Our target is the enterocin A immunity protein from Ligilactobacillus: MSDKQELVLALERFDKACQNDYVNDTVNKTAVSLKKNENAAQEAKWAYQRLNQTMLAEHLKLDDEAKTALATIKKIAESDGALGGLNTFNATNVW

Our starting binder is an antibody Fv: VH: EVQLVQSGAEVKKPGESLKISCKGSGYTDILTSIGWVRQMPGKGLEWMGIIRLEYSLIRYSPSFQGQVTISADKSITTAYLQWSSLKASDTAMYYCARYNFLSTDDDSLLWGQGTLVTVSS VL: DIVMTQTPLSSPVTLGQPASISCRSSQSSLYDDADDVFSWLQQRPGQPPRLLIYEASNRASGVPDRFSGSGAGTDFTLKISRVEAEDVGVYYCMQSLLSPWTFGGGTKVEIK

Co-folded model of the target and the binder:
Amino acid sequence: MSDKQELVLALERFDKACQNDYVNDTVNKTAVSLKKNENAAQEAKWAYQRLNQTMLAEHLKLDDEAKTALATIKKIAESDGALGGLNTFNATNVW
Amino acid sequence: EVQLVQSGAEVKKPGESLKISCKGSGYTDILTSIGWVRQMPGKGLEWMGIIRLEYSLIRYSPSFQGQVTISADKSITTAYLQWSSLKASDTAMYYCARYNFLSTDDDSLLWGQGTLVTVSS
Amino acid sequence: DIVMTQTPLSSPVTLGQPASISCRSSQSSLYDDADDVFSWLQQRPGQPPRLLIYEASNRASGVPDRFSGSGAGTDFTLKISRVEAEDVGVYYCMQSLLSPWTFGGGTKVEIK
């Protein structure tokens, strides 16, 4: 499974768990962007930052499924050895 | 060789239930999504909703939320569209479409042949 | 919802002459990459829709060279350089980024 496929699946898992329209919009945009961008780690970094902003703005409460998916997204974002300006909700410390 | 084959035409009365199907033949990957589109007689295309098969993530158009049920059986690569109680206004052609976000060629959006549903008293 | 506005509604064309169809989306400033999710569909009489152009300008497999797509942002154009009898049908633009996905109202191409 490619890093792109893994990222899309993790985003879909998060989307299903959250059931939030703004999360869905972020997931769709990231998936489309991945068609032309081979750097899955960079796309994961951008998606992770936007999802954190959405979680705060929408007051999302994450269940275990969502936490697991978000941790996978973060892992992919870190796969090139740098977090590079990520704003973090720690996946283990969610509301 | 990828094709979507929909179930046959239906003639129904108001109040009856109905479940129509859309079966993919050929290989499908784990990113496969199936969407449903309504076309009323003489009218344009209306997106009803989509199911992403791997996690059964379902999104409905607001106009169709609560009006239909979308489901799938991933093991046989089949999506379903279901009404619990048909209305005459449900008379239309219904298409399924297969969508894959990561495809960079023309197999990213493929259409079934359509299922004509006629609801009359 | 993103509104997709097609013009013209009907395009009667003499056989062998060009046709041009325009589509405008209601939201341009949100997505610099709107062409990545912009498509043209063809629906011949009595047939299901088929993908004609994807990503604004790429022809789907089996689509003749006389079809071309162009545009970016909010304004997209489908051109048929020399209309043939088999091109009769309704053409739809479509965006697939924002939920709900939306279609243009359709443009009927017919031979006059």

The site is largely helical, with nonpolar Val8, Leu9, Ala31 and Val32 set among charged Glu12, Asp15, Lys16, Lys35 and Lys36. Target residues carry no prefix, while H: and L: mark the antibody's heavy and light chains, each numbered sequentially. Every structure and binding effect here is inferred by computation rather than observed. We compare each mutant with the parent sequence, meaning the best design so far.

We begin with aspartate in place of H:Ser103, in CDR-H3, and predicted binding stays about where it was. Either residue only grazes Lys35, so the new charge seems to find little use. We keep the serine.

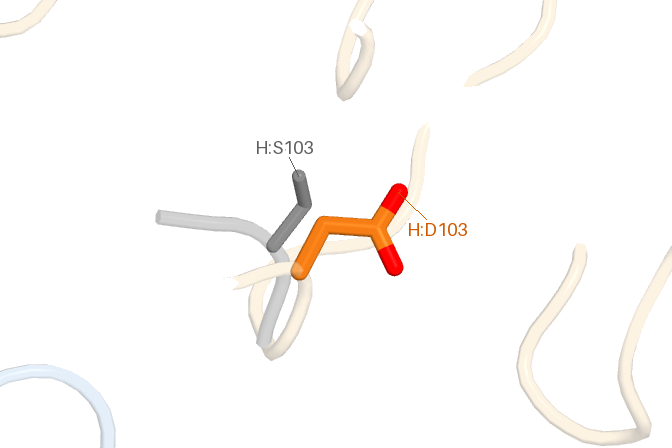
Aspartate in place of H:Ser103, old side chain gray and new orange, with no target residue (blue in other close-ups) near enough to draw. Here and below, any dashes link polar atoms that lie close in one sampled model; the text follows the consensus of the predictions, so the two can differ.

With phenylalanine in place of H:Tyr55, leucine in place of H:Arg59 and threonine in place of L:Tyr31, computed affinity falls. In CDR-H2, the tyrosine lies against Leu9, Glu12 and Arg13, and the arginine pairs with Asp15; in CDR-L1, L:Tyr31 meets Lys29. The mutant has no reliable pose, so we cannot apportion blame.

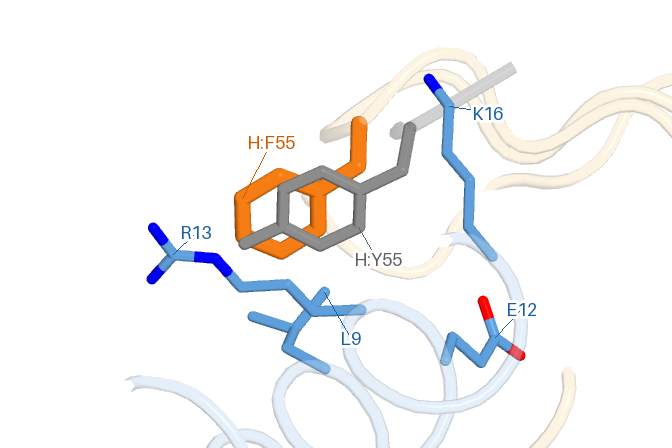
Phenylalanine in place of H:Tyr55, with target Leu9, Glu12, Arg13 and Lys16.

Putting leucine in place of H:Phe101 improves the modelled grip on the target. This CDR-H3 position now touches Asn28 as well as Ala31, and H:Ile30 reaches Gln5 and Val8, although H:Arg52 loses its salt bridge to Glu12. The benefit may come from the loops settling differently. This becomes the parent sequence.

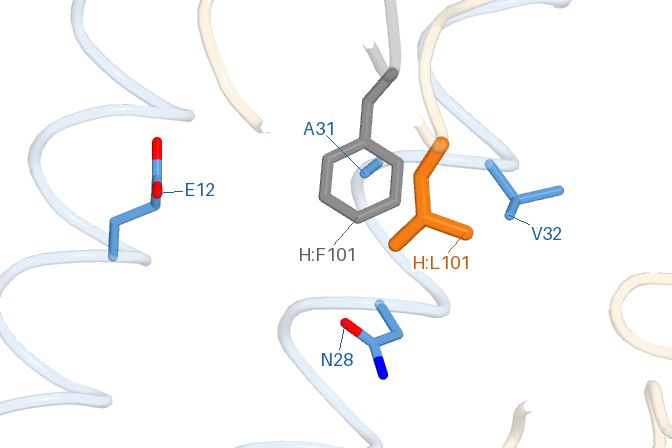
Leucine in place of H:Phe101, with target Glu12, Asn28, Ala31 and Val32.

The next mutant has aspartate in place of H:Leu102; predicted binding is greatly diminished. The leucine rests on Val8 and Ala31, and no dependable pose emerges for the mutant. A carboxylate probably pays heavily to shed its water against so nonpolar a patch.

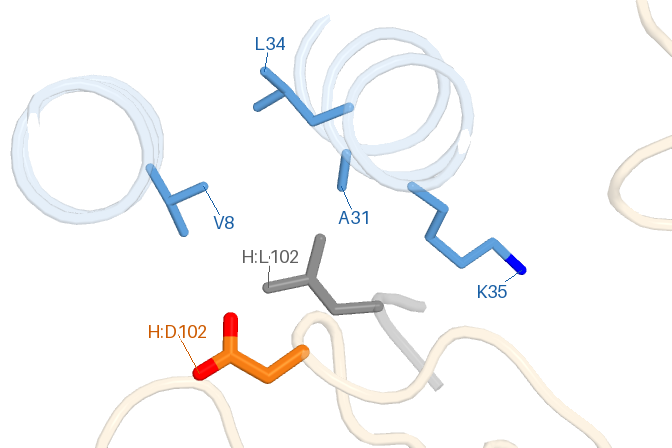
Aspartate in place of H:Leu102, overlaid on the parent's pose, with target Val8, Ala31, Leu34 and Lys35.

What happens with histidine in place of H:Leu102, alanine in place of H:Thr104 and glutamate in place of L:Leu30? Predicted binding goes down. Histidine keeps the contacts with Val8 and Ala31 but is more polar, and alanine hardly reaches Lys35, where threonine packs. Neither residue at L:30 has a steady target contact. Poorer CDR-H3 packing is plausible, though no mutation is isolated.

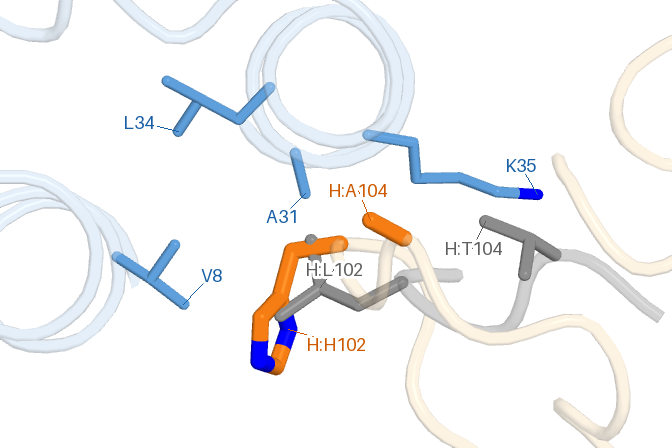
Histidine in place of H:Leu102 and alanine in place of H:Thr104, with target Val8, Ala31, Leu34 and Lys35.

The binder next takes tyrosine in place of H:Leu31 and glutamine in place of H:Arg52, and its computed affinity falls sharply. In the parent, the CDR-H1 leucine contacts Val8, Glu12 and Ala31, while the CDR-H2 arginine pairs with Asp15 and hydrogen-bonds to Asn28. Added bulk or lost charge could be responsible, but the mutant cannot be placed with confidence.

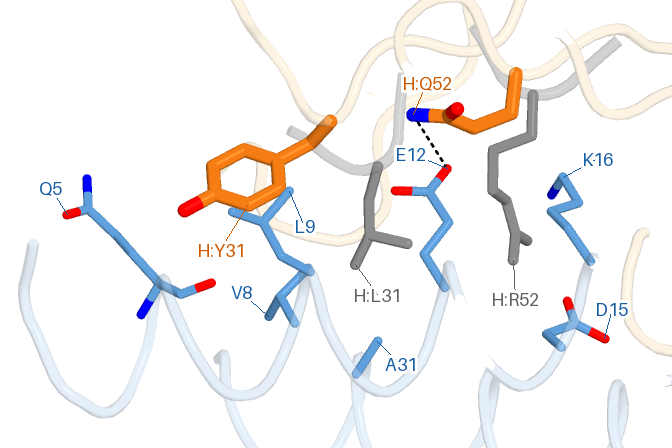
Tyrosine in place of H:Leu31 and glutamine in place of H:Arg52, with target residues including Val8, Glu12, Asp15 and Ala31.

Introducing arginine in place of L:Ser99, in CDR-L3, greatly loosens the predicted grip. The serine only brushes Asn24, and the mutant's pose is uncertain, so contacts do not explain the loss. Perhaps a long, charged side chain has no room here.

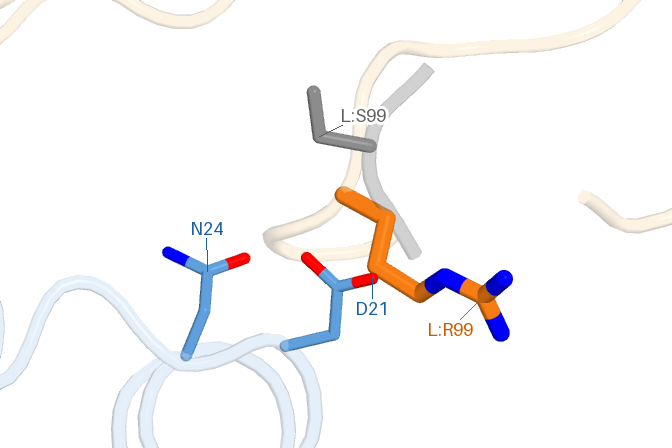
Arginine in place of L:Ser99, overlaid on the parent's pose, with target Asp21 and Asn24.

Now glutamate in place of L:Asp36, in CDR-L1; modelled binding is enhanced. Both residues lean on Val32, but glutamate adds a salt bridge and a backbone hydrogen bond to Lys35. Its extra methylene presumably brings the charge within reach. We carry this mutation forward.

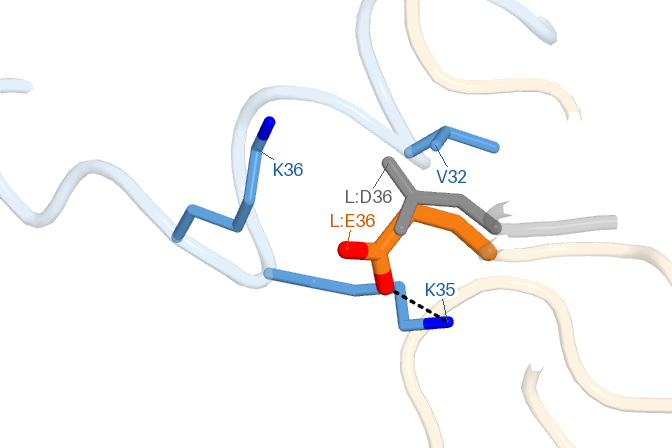
Glutamate in place of L:Asp36, the old binder overlaid on the new pose, with target Val32, Lys35 and Lys36.

With aspartate in place of H:Leu102 and tyrosine in place of L:Leu30, expected binding goes far down. In this parent, H:Leu102 touches Ala31 and L:Leu30 makes a backbone hydrogen bond to Lys29. The mutant finds no convincing pose. Given its earlier effect alone, the aspartate could account for this, leaving the tyrosine's part unknown.

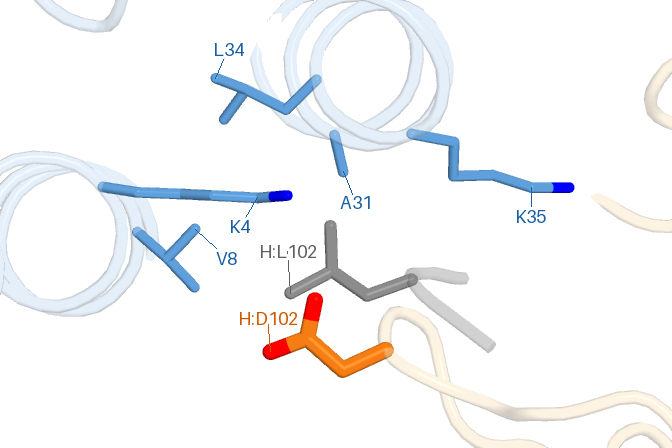
Aspartate in place of H:Leu102, overlaid on the parent's pose, with target Lys4, Val8, Ala31, Leu34 and Lys35.

The binder is then modified with leucine in place of H:Arg59, tryptophan in place of H:Leu101 and aspartate in place of L:Glu55, and its predicted affinity rises. The pose shifts. Where H:Leu101 touches Asn28 and Ala31, tryptophan spreads across Val8, Ala31, Val32 and Lys35, hydrogen-bonds to the backbone of Ala31 and makes a backbone hydrogen bond to Lys35. An indole, with its broad face and hydrogen-bond donor, seems well suited here.

Meanwhile, H:59 trades Asn24 and a salt bridge with Asp21 for packing against Lys16, and L:55 loses its salt bridge to Lys35. This comparison cannot divide the credit, and all three mutations enter the parent sequence.

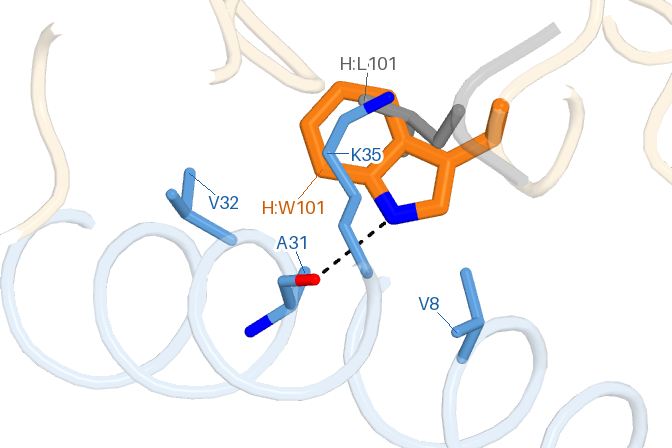
Tryptophan in place of H:Leu101, the old binder overlaid on the new pose, with target Val8, Ala31, Val32 and Lys35.

Grafting in proline in place of H:Ile30, arginine in place of H:Leu59 and leucine in place of H:Trp101 loosens the modelled grip. The pose moves again. Proline meets Leu9 instead of Met1 and Gln5, and leucine keeps only Ala31 of the tryptophan's partners. Arginine forms salt bridges with Asp15 and Asp21, which apparently do not make up for the lost packing.

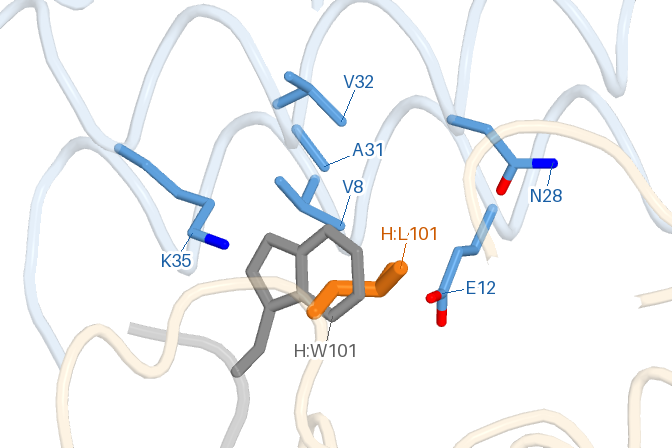
Leucine in place of H:Trp101, with target Val8, Glu12, Asn28, Ala31, Val32 and Lys35.

Next, proline in place of H:Ile30 with alanine in place of L:Glu36; predicted binding is much diminished. Proline again exchanges Met1 and Gln5 for Leu9. Alanine makes a backbone hydrogen bond to Lys35 but gives up the glutamate's salt bridge, which in this parent is with Lys36. Elsewhere, H:Ile58 and H:Leu59 let go of Lys16. Either mutation could contribute.

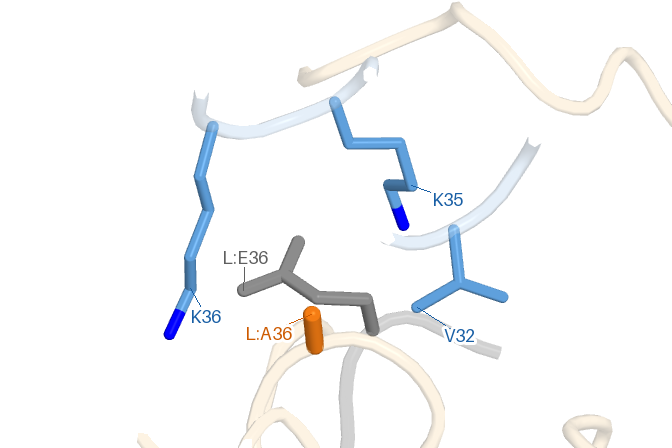
Alanine in place of L:Glu36, with target Val32, Lys35 and Lys36.

What happens with histidine in place of H:Tyr99, leucine in place of L:Ser29 and valine in place of L:Leu30? Computed binding drops steeply. In the parent, H:Tyr99 hydrogen-bonds to Lys35, L:Ser29 hydrogen-bonds to Asp25, and L:Leu30 covers Lys29 and Val32. Removing two hydroxyls and shortening the leucine may disturb all of these, though we have no trustworthy pose to check.

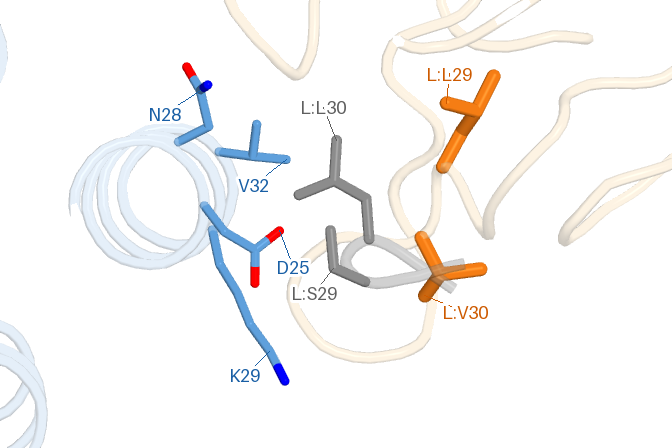
Valine in place of L:Leu30 and leucine in place of L:Ser29, overlaid on the parent's pose, with target Asp25, Asn28, Lys29 and Val32.

When the binder takes tryptophan in place of H:Leu31, tyrosine in place of L:Ser29 and tryptophan in place of L:Glu36, its expected affinity falls a long way. The parent's leucine fits against Gln5, Val8 and Leu9, its serine bonds to Asp25, and its glutamate pairs with Lys36. Three large rings may crowd these spots, but the mutant's placement is unresolved.

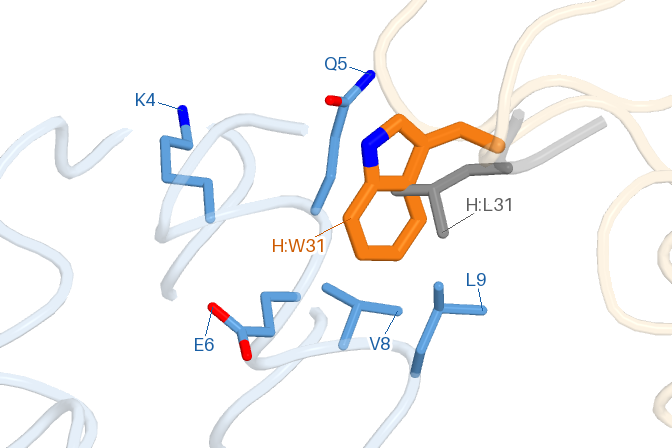
Tryptophan in place of H:Leu31, overlaid on the parent's pose, with target Lys4, Gln5, Glu6, Val8 and Leu9.

Putting alanine in place of L:Glu36 and glutamate in place of L:Asp55 improves the predicted grip. Alanine gives up the Lys36 salt bridge and sits against Lys35, while L:Asp32 gains a backbone hydrogen bond to Lys36. Neither residue at L:55 holds a steady target contact, so its contribution is unexplained. Since alanine is tolerated here, proline becomes the likelier culprit in their earlier pairing. Both of these light-chain mutations join the parent sequence.

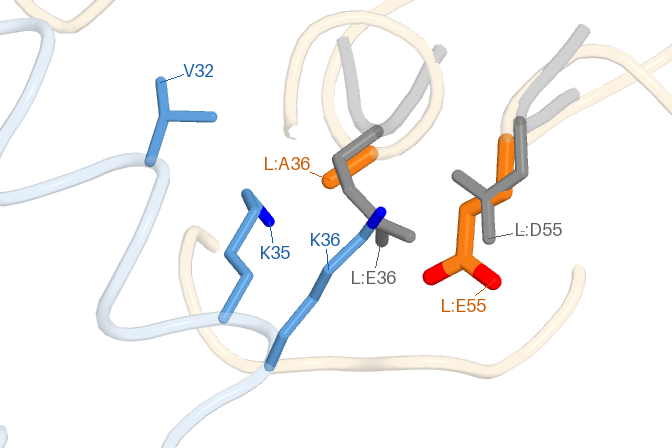
Alanine in place of L:Glu36 and glutamate in place of L:Asp55, with target Val32, Lys35 and Lys36.

Now arginine in place of H:Leu59, on its own; modelled binding is greatly diminished. Arginine gains salt bridges to Asp15 and Asp21 and touches Asn24, but the leucine's contact with Lys16 goes and the pose shifts. H:Ile30 leaves Gln5, H:Leu57 leaves Glu12, and H:Ile58 loses its backbone hydrogen bond to Lys16. The ion pairs seem to come at the expense of the wider fit, so leucine stays.

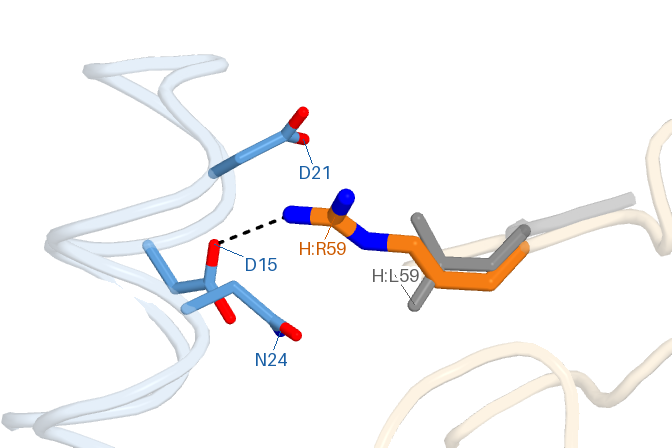
Arginine in place of H:Leu59, the old binder overlaid on the new pose, with target Asp15, Asp21 and Asn24.

The best design of the series, predicted to bind far better than the start, differs from it at H:Leu59, H:Trp101 and L:Ala36: VH: EVQLVQSGAEVKKPGESLKISCKGSGYTDILTSIGWVRQMPGKGLEWMGIIRLEYSLILYSPSFQGQVTISADKSITTAYLQWSSLKASDTAMYYCARYNWLSTDDDSLLWGQGTLVTVSS VL: DIVMTQTPLSSPVTLGQPASISCRSSQSSLYDDADAVFSWLQQRPGQPPRLLIYEASNRASGVPDRFSGSGAGTDFTLKISRVEAEDVGVYYCMQSLLSPWTFGGGTKVEIK

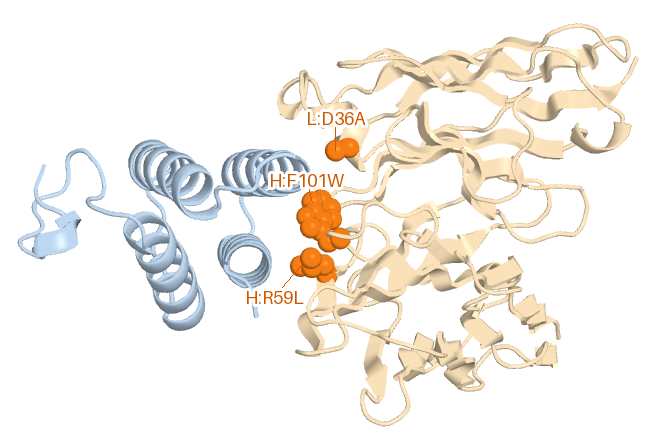
The final complex, target pale blue and binder pale orange, with side chains that differ from the start as orange spheres.

So what does this target want? The predictions favor nonpolar packing along its helices. In the confidently modelled final interface, H:Trp101 spans Val8, Ala31, Val32 and Lys35, while aliphatic H:Ile30, H:Leu31 and H:Leu102 cover the stretch from Met1 to Leu9. H:Leu59 lies against Lys16 and, in this setting, is strongly preferred to arginine.

Around that core, the favored design keeps well-placed polar partners: H:Arg52 for Glu12, H:Tyr99 for Lys35, L:Ser29 for Asp25 and L:Asp35 for Lys36. L:Leu30, L:Val37 and L:Leu98 add packing, and a small alanine serves at L:36, at least alongside L:Glu55.

The predictions argue most directly against aspartate at H:102 and arginine at H:59 or L:99. Less certainly, since the mutations come in groups, they discourage proline at H:30 and bulky rings at H:31. They favor a close fit across the whole site over extra salt bridges that disturb it.